The starting design was a nanobody that sat against a largely helical surface of a bacterial ribosomal protein, using all three CDRs and some framework. Everything described here, structures and outcomes alike, was computed rather than measured.

Target sequence: MRGHRDLKVYQSVYRLAMEIFNESKIFPKEERYSLTDQVRRSSRSVAANIAEGYRKRRYPNMFVSKMADADSEATETQVWLDFACDCDYLSQERRDKLVSGYEEVGRMLGSMMSTPEKFKI

Starting nanobody: QVQLVESGGGSVQPGESLRLSCQASGRITSIHYMAWYRQAPGKQRELVARITESGSTIYGDSAWGRFTISRDNTRNTVYLQMTSLNVEDTAVYYCNGIIRTEDDPDPYSNYWGRGTQVTVSS

In silico complex, binder last:
């Protein structure tokens, strides 16, 4: 494994963050420093926390803590997606696809947190 | 230290319901989530359901539509309401928690209960 970039969960959250970046380009200008900023920040933070947790995998509790942080950011991203959909910035179909992606991320992070010894070096 | 104690398991007939409970004890400061996993003989352990501190839930494929996870924050307890049980639900059901304590407040830790047997037979 050549680092965090080889993790399936990392590749998934990176792709989801890029999808959110592209979808949010058309969000209204008045959201630029609010919803748009928040959803971009939280979606990117999922990836950052996974990368940090991977580097700390020598220490299982630190690994679990960073994956829990990533999981929290993934949940927060889903909240922002719900708002974006309810404000009519994002179609229901696109919101459902993105949220389903983050639910899969939650299952992968949960598997990692429940068996941290599999990642220990 | 944290202990997770499951209860509510037992033997039932197909179509019946069971409610599992898991109580977390110890000097708990926060719970990221609590979850139910299950393991049938000869199978790998699989997620049944999880619930975060804020109430957000994720269900495994086999539980969707039939099982409901819920929590009681005042007693650090989670429940799994299982309905329309069938023989393929026969397994040991394990409580899992990602929990932070007063004695080690910085990192979350992973905790497992000992499990409770659920048997569905005709």
């Amino acid at each position: 494994m050549r680092g965090h970039r080889d993790l399936k969960v990392y590749q998934s959250v990176y792709r989801l963050a890029m999808e959110i970046f592209n979808e949010s380009k058309i969000f209204p200008k008045e959201e630029r420093y609010s919803l748009t900023d928040q959803v971009r920040r939280s979606s990117r933070s999922v990836a950052a926390n996974i990368a940090e947790g991977y580097r700390k995998r020598r220490y299982p509790n630190m690994f679990v803590s960073k994956m829990a942080d990533a999981d929290s950011e993934a949940t927060e991203t889903q909240v922002w997606l719900d708002f974006a959909c309810d404000c009519d910035y994002l179609s229901q179909e696109r919101r459902d696809k993105l949220v389903s992606g983050y639910e899969e991320v939650g299952r992968m992070l949960g598997s990692m947190m429940s068996t941290p010894e599999k990642f220990k070096i | 230290q944290v202990q997770l104690v499951e209860s509510g398991g037992g033997s039932v007939q197909p179509g019946e319901s069971l409610r599992l409970s898991c109580q977390a004890s110890g000097r708990i400061t926060s719970i990221h989530y609590m979850a139910w996993y299950r393991q049938a003989p000869g199978k790998q352990r699989e997620l049944v359901a999880r619930i975060t501190e804020s109430g957000s839930t994720i269900y495994g494929d086999s539980a969707w539509g039939r099982f409901t996870i819920s929590r009681d924050n005042t007693r650090n307890t989670v429940y799994l309401q299982m309905t329309s049980l069938n023989v393929e639900d026969t397994a040991v059901y394990y409580c899992n928690g990602i929990i932070r304590t007063e004695d080690d407040p910085d990192p979350y830790s992973n905790y497992w209960g000992r499990g409770t047997q659920v048997t569905v037979s005709s």

Numbering runs sequentially along each chain, not by an antibody scheme, and residues are the binder's unless marked as the target's. His32 in CDR1 and Arg50 in CDR2 both engaged target Asp71, while Leu47 and Ile58 lay against target Arg107. CDR3 stretched from target Asn61 and Ser65 to target Met113 and Ser114, where framework Trp112 joined it. Each trial was built on the reference, meaning the best design so far, and compared with it.

Trial 1 was Asn110Ser, at a CDR3 residue that rested on target Ser114 and hydrogen-bonded to its backbone. The modelled interaction got much weaker, and the binder could not be placed reliably. With the rest of the loop unchanged, the shorter serine may have fallen short of that backbone.

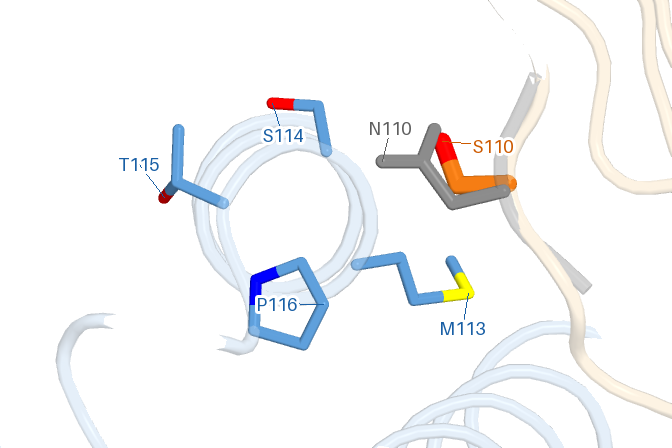
Asn110Ser overlaid on the reference pose near target Met113 and Ser114, with the old side chain gray, the new one orange and target residues blue. Each close-up shows one of several predicted models, with close polar atoms joined by dashes; the text goes by what most predictions agree on, which may be fewer bonds.

Trial 2 combined Tyr33Trp, Arg50Lys and Tyr59Glu. Tyr33 lay against target Met113, Arg50 formed a salt bridge with target Asp71, and Tyr59 grazed target Arg107. The result was a far weaker predicted interaction with no dependable pose. Lysine keeps the charge but lacks arginine's reach and forked hydrogen bonding, one possible cause among three mutations.

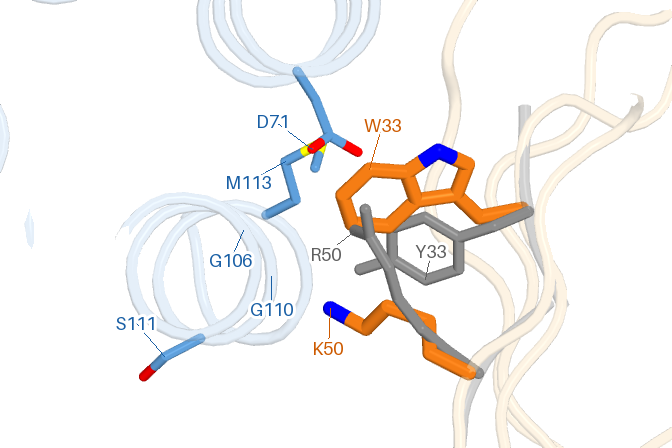
Tyr33Trp and Arg50Lys on the reference pose, with target Asp71, Gly110 and Met113.

In trial 3, His32Gln replaced a ring that hydrogen-bonded to target Asp71 and nestled among target Ala68, Ser72 and Met113. Predicted binding weakened sharply, leaving the pose uncertain. Glutamine can donate hydrogen bonds too, so the flat ring's fit probably mattered as well as its polarity.

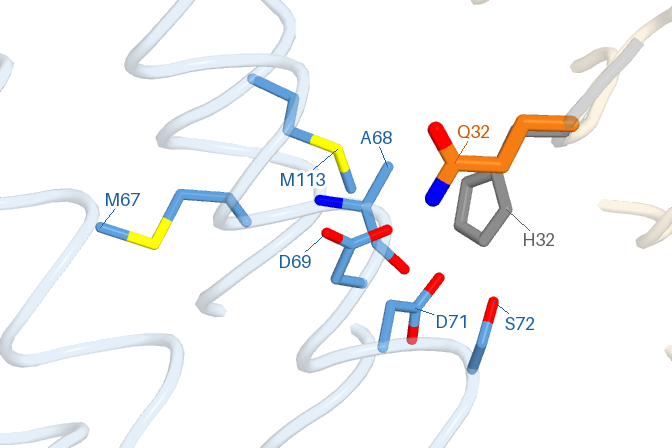
His32Gln on the reference pose, among target Ala68, Asp71, Ser72 and Met113.

Trial 4 made three CDR3 mutations: Ile98Tyr, Asp104Gln and Asp106Ser. Ile98 sat against target Val64 and Met113, while the aspartates only brushed target Asn61 and Ser65, respectively. The modelled interaction came out much weaker, without a reliable pose. Tyrosine may have crowded the small hydrophobic patch, though losing two negative charges could also have altered the loop.

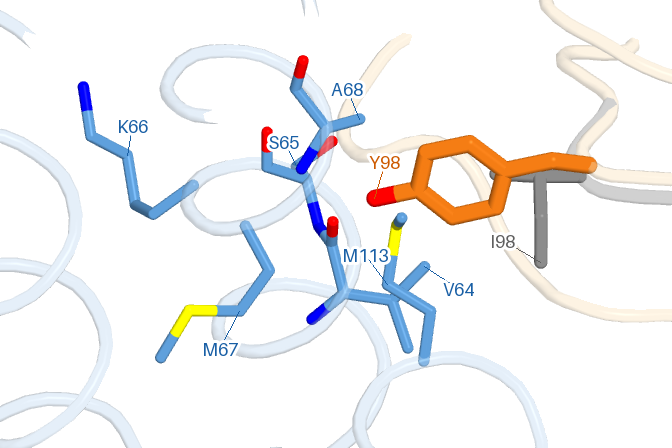
Ile98Tyr on the reference pose, facing target Val64, Ala68 and Met113.

Trial 5 tried Ile98Val alone, trimming one carbon from the side chain touching target Val64 and Met113. This made the computed interaction far weaker, and no clear pose emerged. The patch seemed to need isoleucine's full reach, as hydrophobic character alone was not enough.

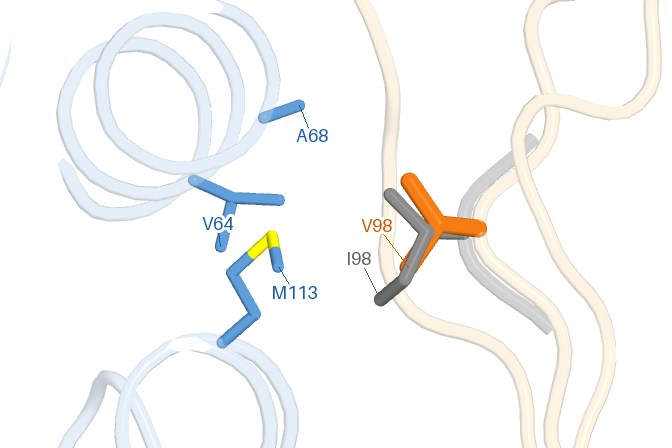
Ile98Val on the reference pose, beside target Val64, Ala68 and Met113.

Ser56Glu, Ile58Val and Asn110Lys made up trial 6. Ser56 skimmed target Thr75, Ile58 covered target Gly106 and Arg107, and Asn110 held the backbone of target Ser114. Modelled binding was much weaker and the placement unresolved. A long, charged lysine might suit a close backbone contact poorly, but its effect was not isolated.

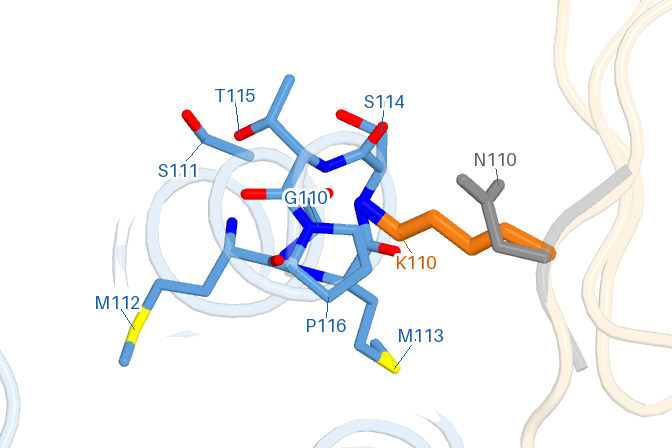
Asn110Lys on the reference pose, near target Met113, Ser114 and Pro116.

Trial 7 brought together His32Ile, Asn96Asp and Asn110Ile. His32 and Asn110 hydrogen-bonded to target Asp71 and Ser114, respectively, and Asn96 just reached that serine. The predicted interaction weakened greatly, with no trustworthy pose. Isoleucine side chains cannot make either hydrogen bond, which plausibly contributed.

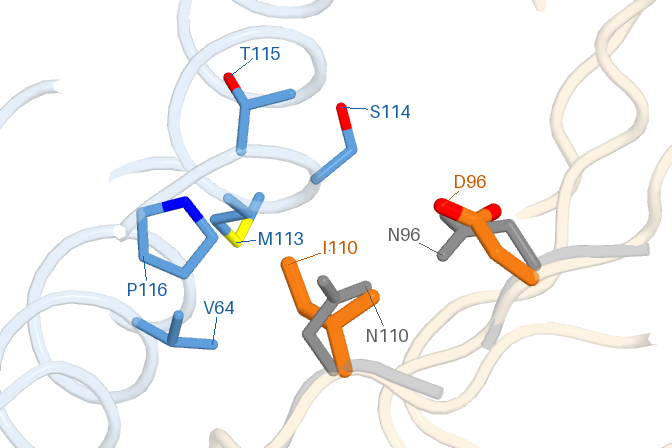
Asn110Ile and Asn96Asp on the reference pose, with target Met113 and Ser114.

Trial 8, Tyr33Arg, exchanged the CDR1 ring lying on target Met113 for a flexible cation. A much weaker modelled interaction followed, and the binder had no settled position. A charge may have been costly to bury beside the methionine and the already positive Arg50.

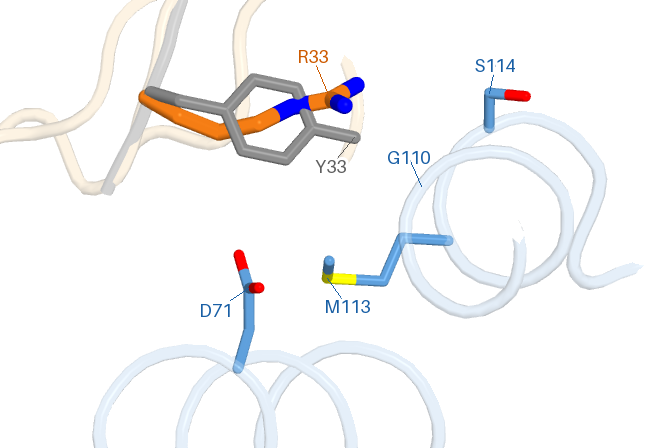
Tyr33Arg on the reference pose, near target Asp71, Gly110 and Met113.

Trial 9 was Asn96Tyr, at the CDR3 residue that lightly touched target Ser114. The modelled interaction got weaker. Tyrosine leaned on that serine and hydrogen-bonded to the backbone of target Met113, while His32 gained a bond to the backbone of target Ala68 and Asp106 one to target Asn61. However, Asn110 lost its hold on target Ser114, and His32 came off target Met113. The large ring apparently displaced contacts worth more than those it added.

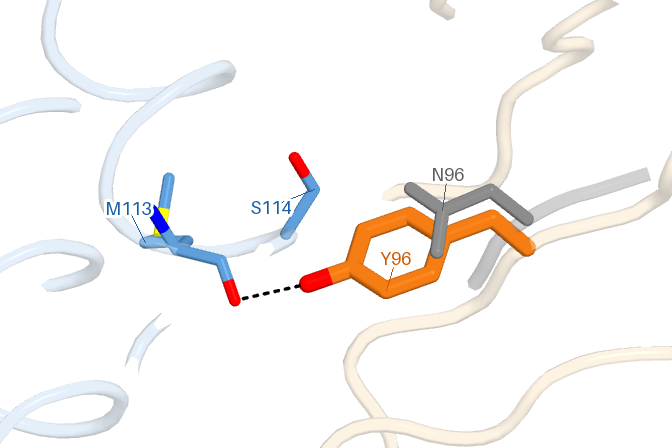
Asn96Tyr beside target Met113 and Ser114.

Trial 10 combined Ser30Gly, Ser109Gly and Asn110Ser. Ser30 had no lasting target contact, Ser109 hydrogen-bonded to target Asn61, and Asn110 to the backbone of target Ser114. The predicted interaction got stronger, and all three mutations entered the reference. Ser110 now bonded to the backbone of target Met113 and touched target Pro116. Gly109 only grazed target Asn61 and Val64, and Gly30 made no steady contact.

Since Asn110Ser alone had fared so badly, its effect depended on its company. Perhaps the neighbouring glycine let the loop bend and bring serine into range, although a role for Gly30 could not be excluded.

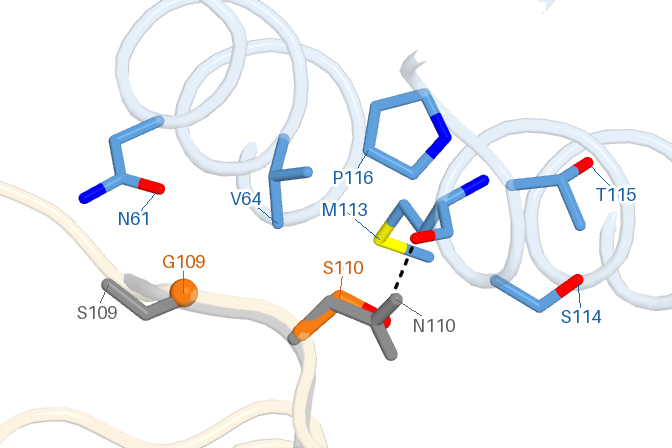
Asn110Ser and Ser109Gly with target Asn61, Val64, Met113 and Pro116.

Trial 11 introduced Ile58Val, Tyr59Asn and Asp104Ser. Ile58 lay across target Gly106 and Arg107, with Tyr59 brushing that arginine and Asp104 brushing target Asn61. Computed binding weakened. Val58 kept only the arginine contact, and the other two positions lost theirs. Glycine leaves a helix surface exposed, and valine was probably too short to cover it, though the lighter contacts may have counted too.

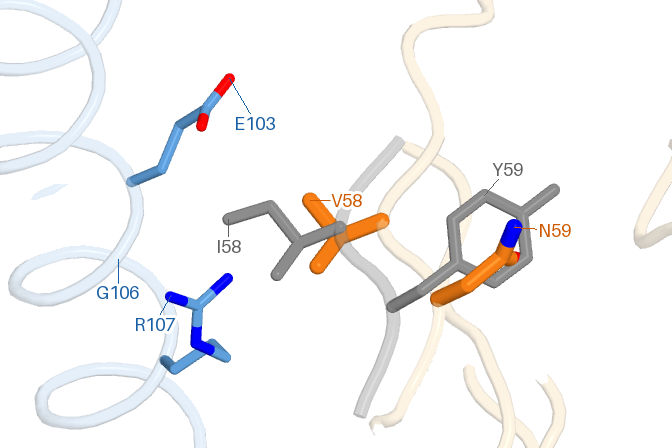
Ile58Val and Tyr59Asn near target Glu103, Gly106 and Arg107.

In trial 12, His32Phe changed the ring that still bonded to target Asp71 and touched target Ala68 and Met113. The modelled interaction became far weaker, with no credible pose. Phenylalanine is flat but larger, and offers the carboxylate no hydrogen bond. Together with the glutamine result, this suggested that the site needed both histidine's shape and its polarity.

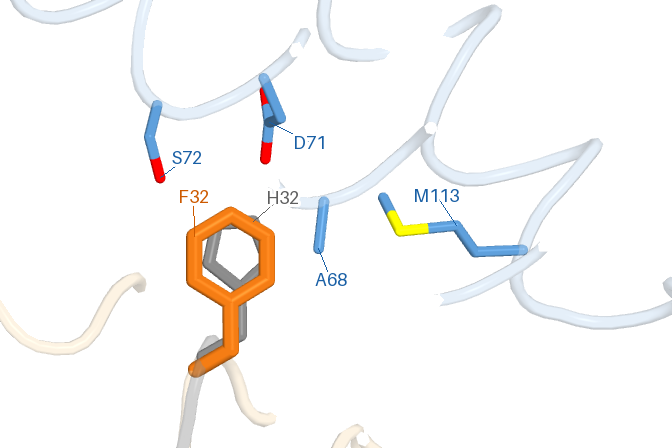
His32Phe on the reference pose, among target Ala68, Asp71 and Met113.

Trial 13, Gly109Phe, put an aromatic side chain where glycine skimmed target Asn61 and Val64. Predicted binding was much weaker, and the pose was undetermined. The ring may have lacked room, or the loop may have needed glycine's backbone freedom.

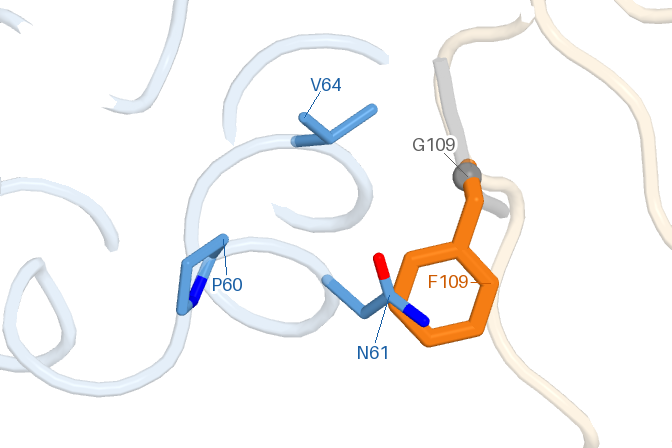
Gly109Phe on the reference pose, by target Pro60, Asn61 and Val64.

Trial 14 was Tyr108Glu. This CDR3 tyrosine rested on target Ala68 and hydrogen-bonded through its own backbone to target Ser65. The mutation greatly weakened the modelled interaction and left no reliable placement. Glutamate could in principle keep the backbone bond, so swapping a broad ring for a charge beside alanine was the likelier problem.

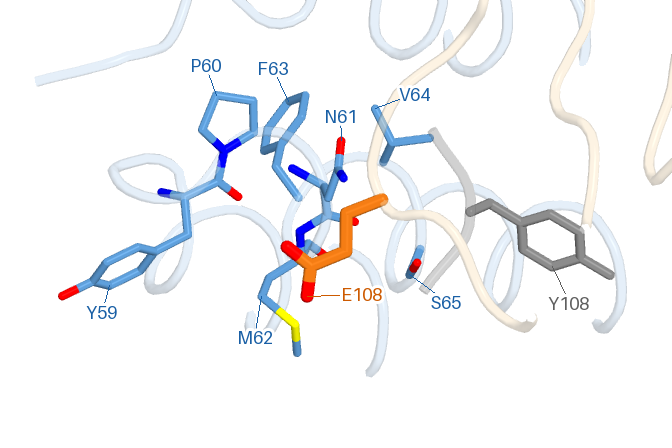
Tyr108Glu on the reference pose, near target Asn61, Val64 and Ser65.

Trial 15 tested Tyr33Leu. In the reference, Tyr33 contacted target Gly110 and Met113 and hydrogen-bonded to that glycine's backbone. The computed interaction grew stronger, so Leu33 was carried forward. Leucine itself only brushed target Asp71 and Met113, but Arg50 gained packing and a hydrogen bond to the backbone of target Gly106, and Ile58 reached target Glu103. A smaller, uncharged side chain probably let CDR2 settle closer to that helix.

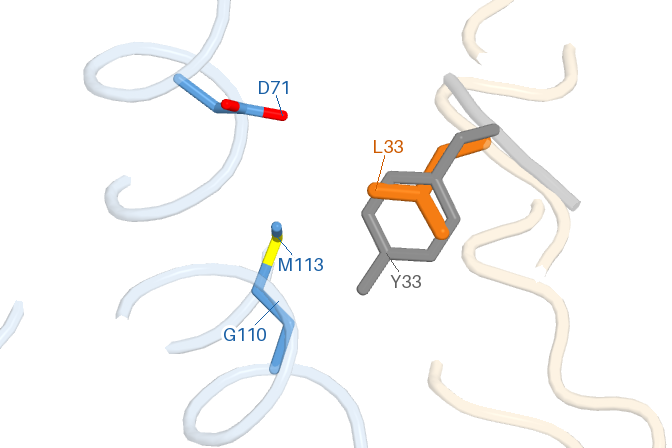
Tyr33Leu with target Asp71, Gly110 and Met113.

Trial 16 grouped Arg50Lys, Ile58Thr and Gly109Ser. Arg50 now linked target Asp71 and Gly106, Ile58 spanned target Glu103, Gly106 and Arg107, and Gly109 lay lightly against target Asn61 and Val64. Modelled binding turned out far weaker, with no convincing pose. Lysine would likely struggle to serve both of arginine's partners, and threonine offers less nonpolar surface, but no single mutation could be blamed.

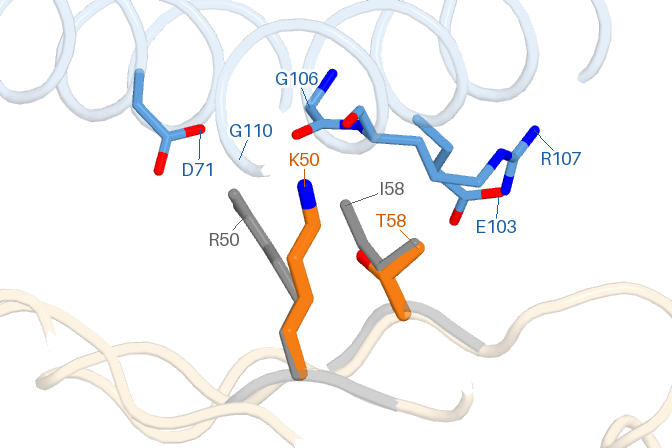
Arg50Lys and Ile58Thr on the reference pose, with target Asp71, Glu103, Gly106 and Arg107.

Trial 17, Gly109Ala, added a methyl group at the glancing contact with target Asn61 and Val64. The predicted interaction got much weaker and the pose became unreliable. So large an effect from so small a group pointed to backbone geometry or very tight space. Serine had been tolerated here at the start, so the need for glycine seemed tied to the loop carrying Ser110.

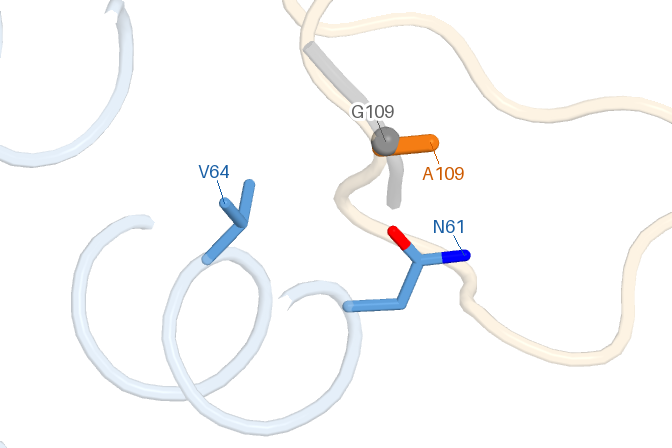
Gly109Ala on the reference pose, beside target Asn61 and Val64.

In trial 18, Pro107Ala replaced a CDR3 proline that leaned on target Asn61. The modelled interaction strengthened, and this variant became the reference. Alanine touched the same asparagine, so the contacts did not explain the gain. Releasing proline's backbone constraint may have eased the loop's fit.

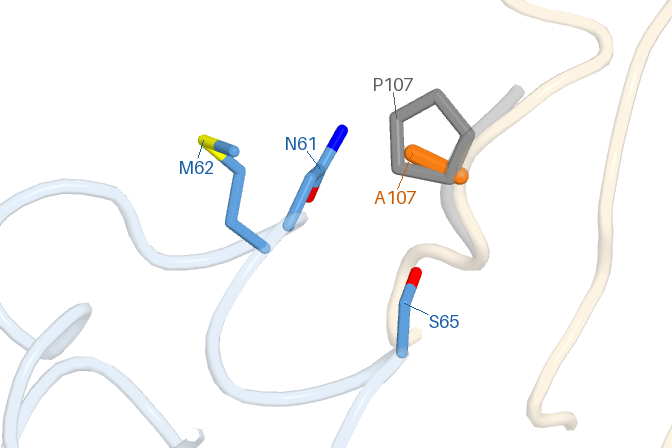
Pro107Ala near target Asn61, Met62 and Ser65.

That variant was the best overall. It carried Ser30Gly, Tyr33Leu, Pro107Ala, Ser109Gly and Asn110Ser, with a confidently predicted interface and a far stronger modelled interaction than the starting design.

Final nanobody: QVQLVESGGGSVQPGESLRLSCQASGRITGIHLMAWYRQAPGKQRELVARITESGSTIYGDSAWGRFTISRDNTRNTVYLQMTSLNVEDTAVYYCNGIIRTEDDPDAYGSYWGRGTQVTVSS

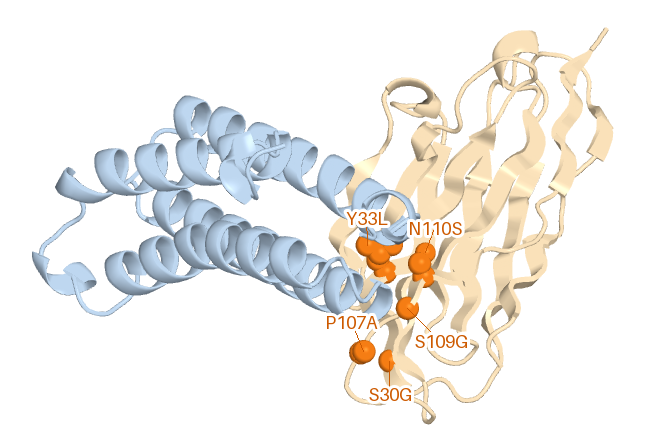
The whole final complex, with the target pale blue, the binder pale orange and side chains that differ from the start as orange spheres.

Against this target, the predictions favored histidine at 32 and arginine at 50 around target Asp71, with the arginine also reaching the backbone of target Gly106. They favored isoleucine at 98 against target Met113 and at 58 along target Glu103, Gly106 and Arg107, although positions 50 and 58 were only ever changed alongside others. Tyr108 supplied a ring over target Ser65 and Ala68, while Ser110 and Trp112 hydrogen-bonded to the backbone around target Met113 and Ser114.

Around those anchors, smaller residues did better in the models: leucine at 33, alanine at 107, and glycine at 109 paired with serine at 110. The predictions argued against arginine at 33, glutamate at 108, a bulky ring at 96, shortening either isoleucine, and any side chain at 109 once Ser110 was in place.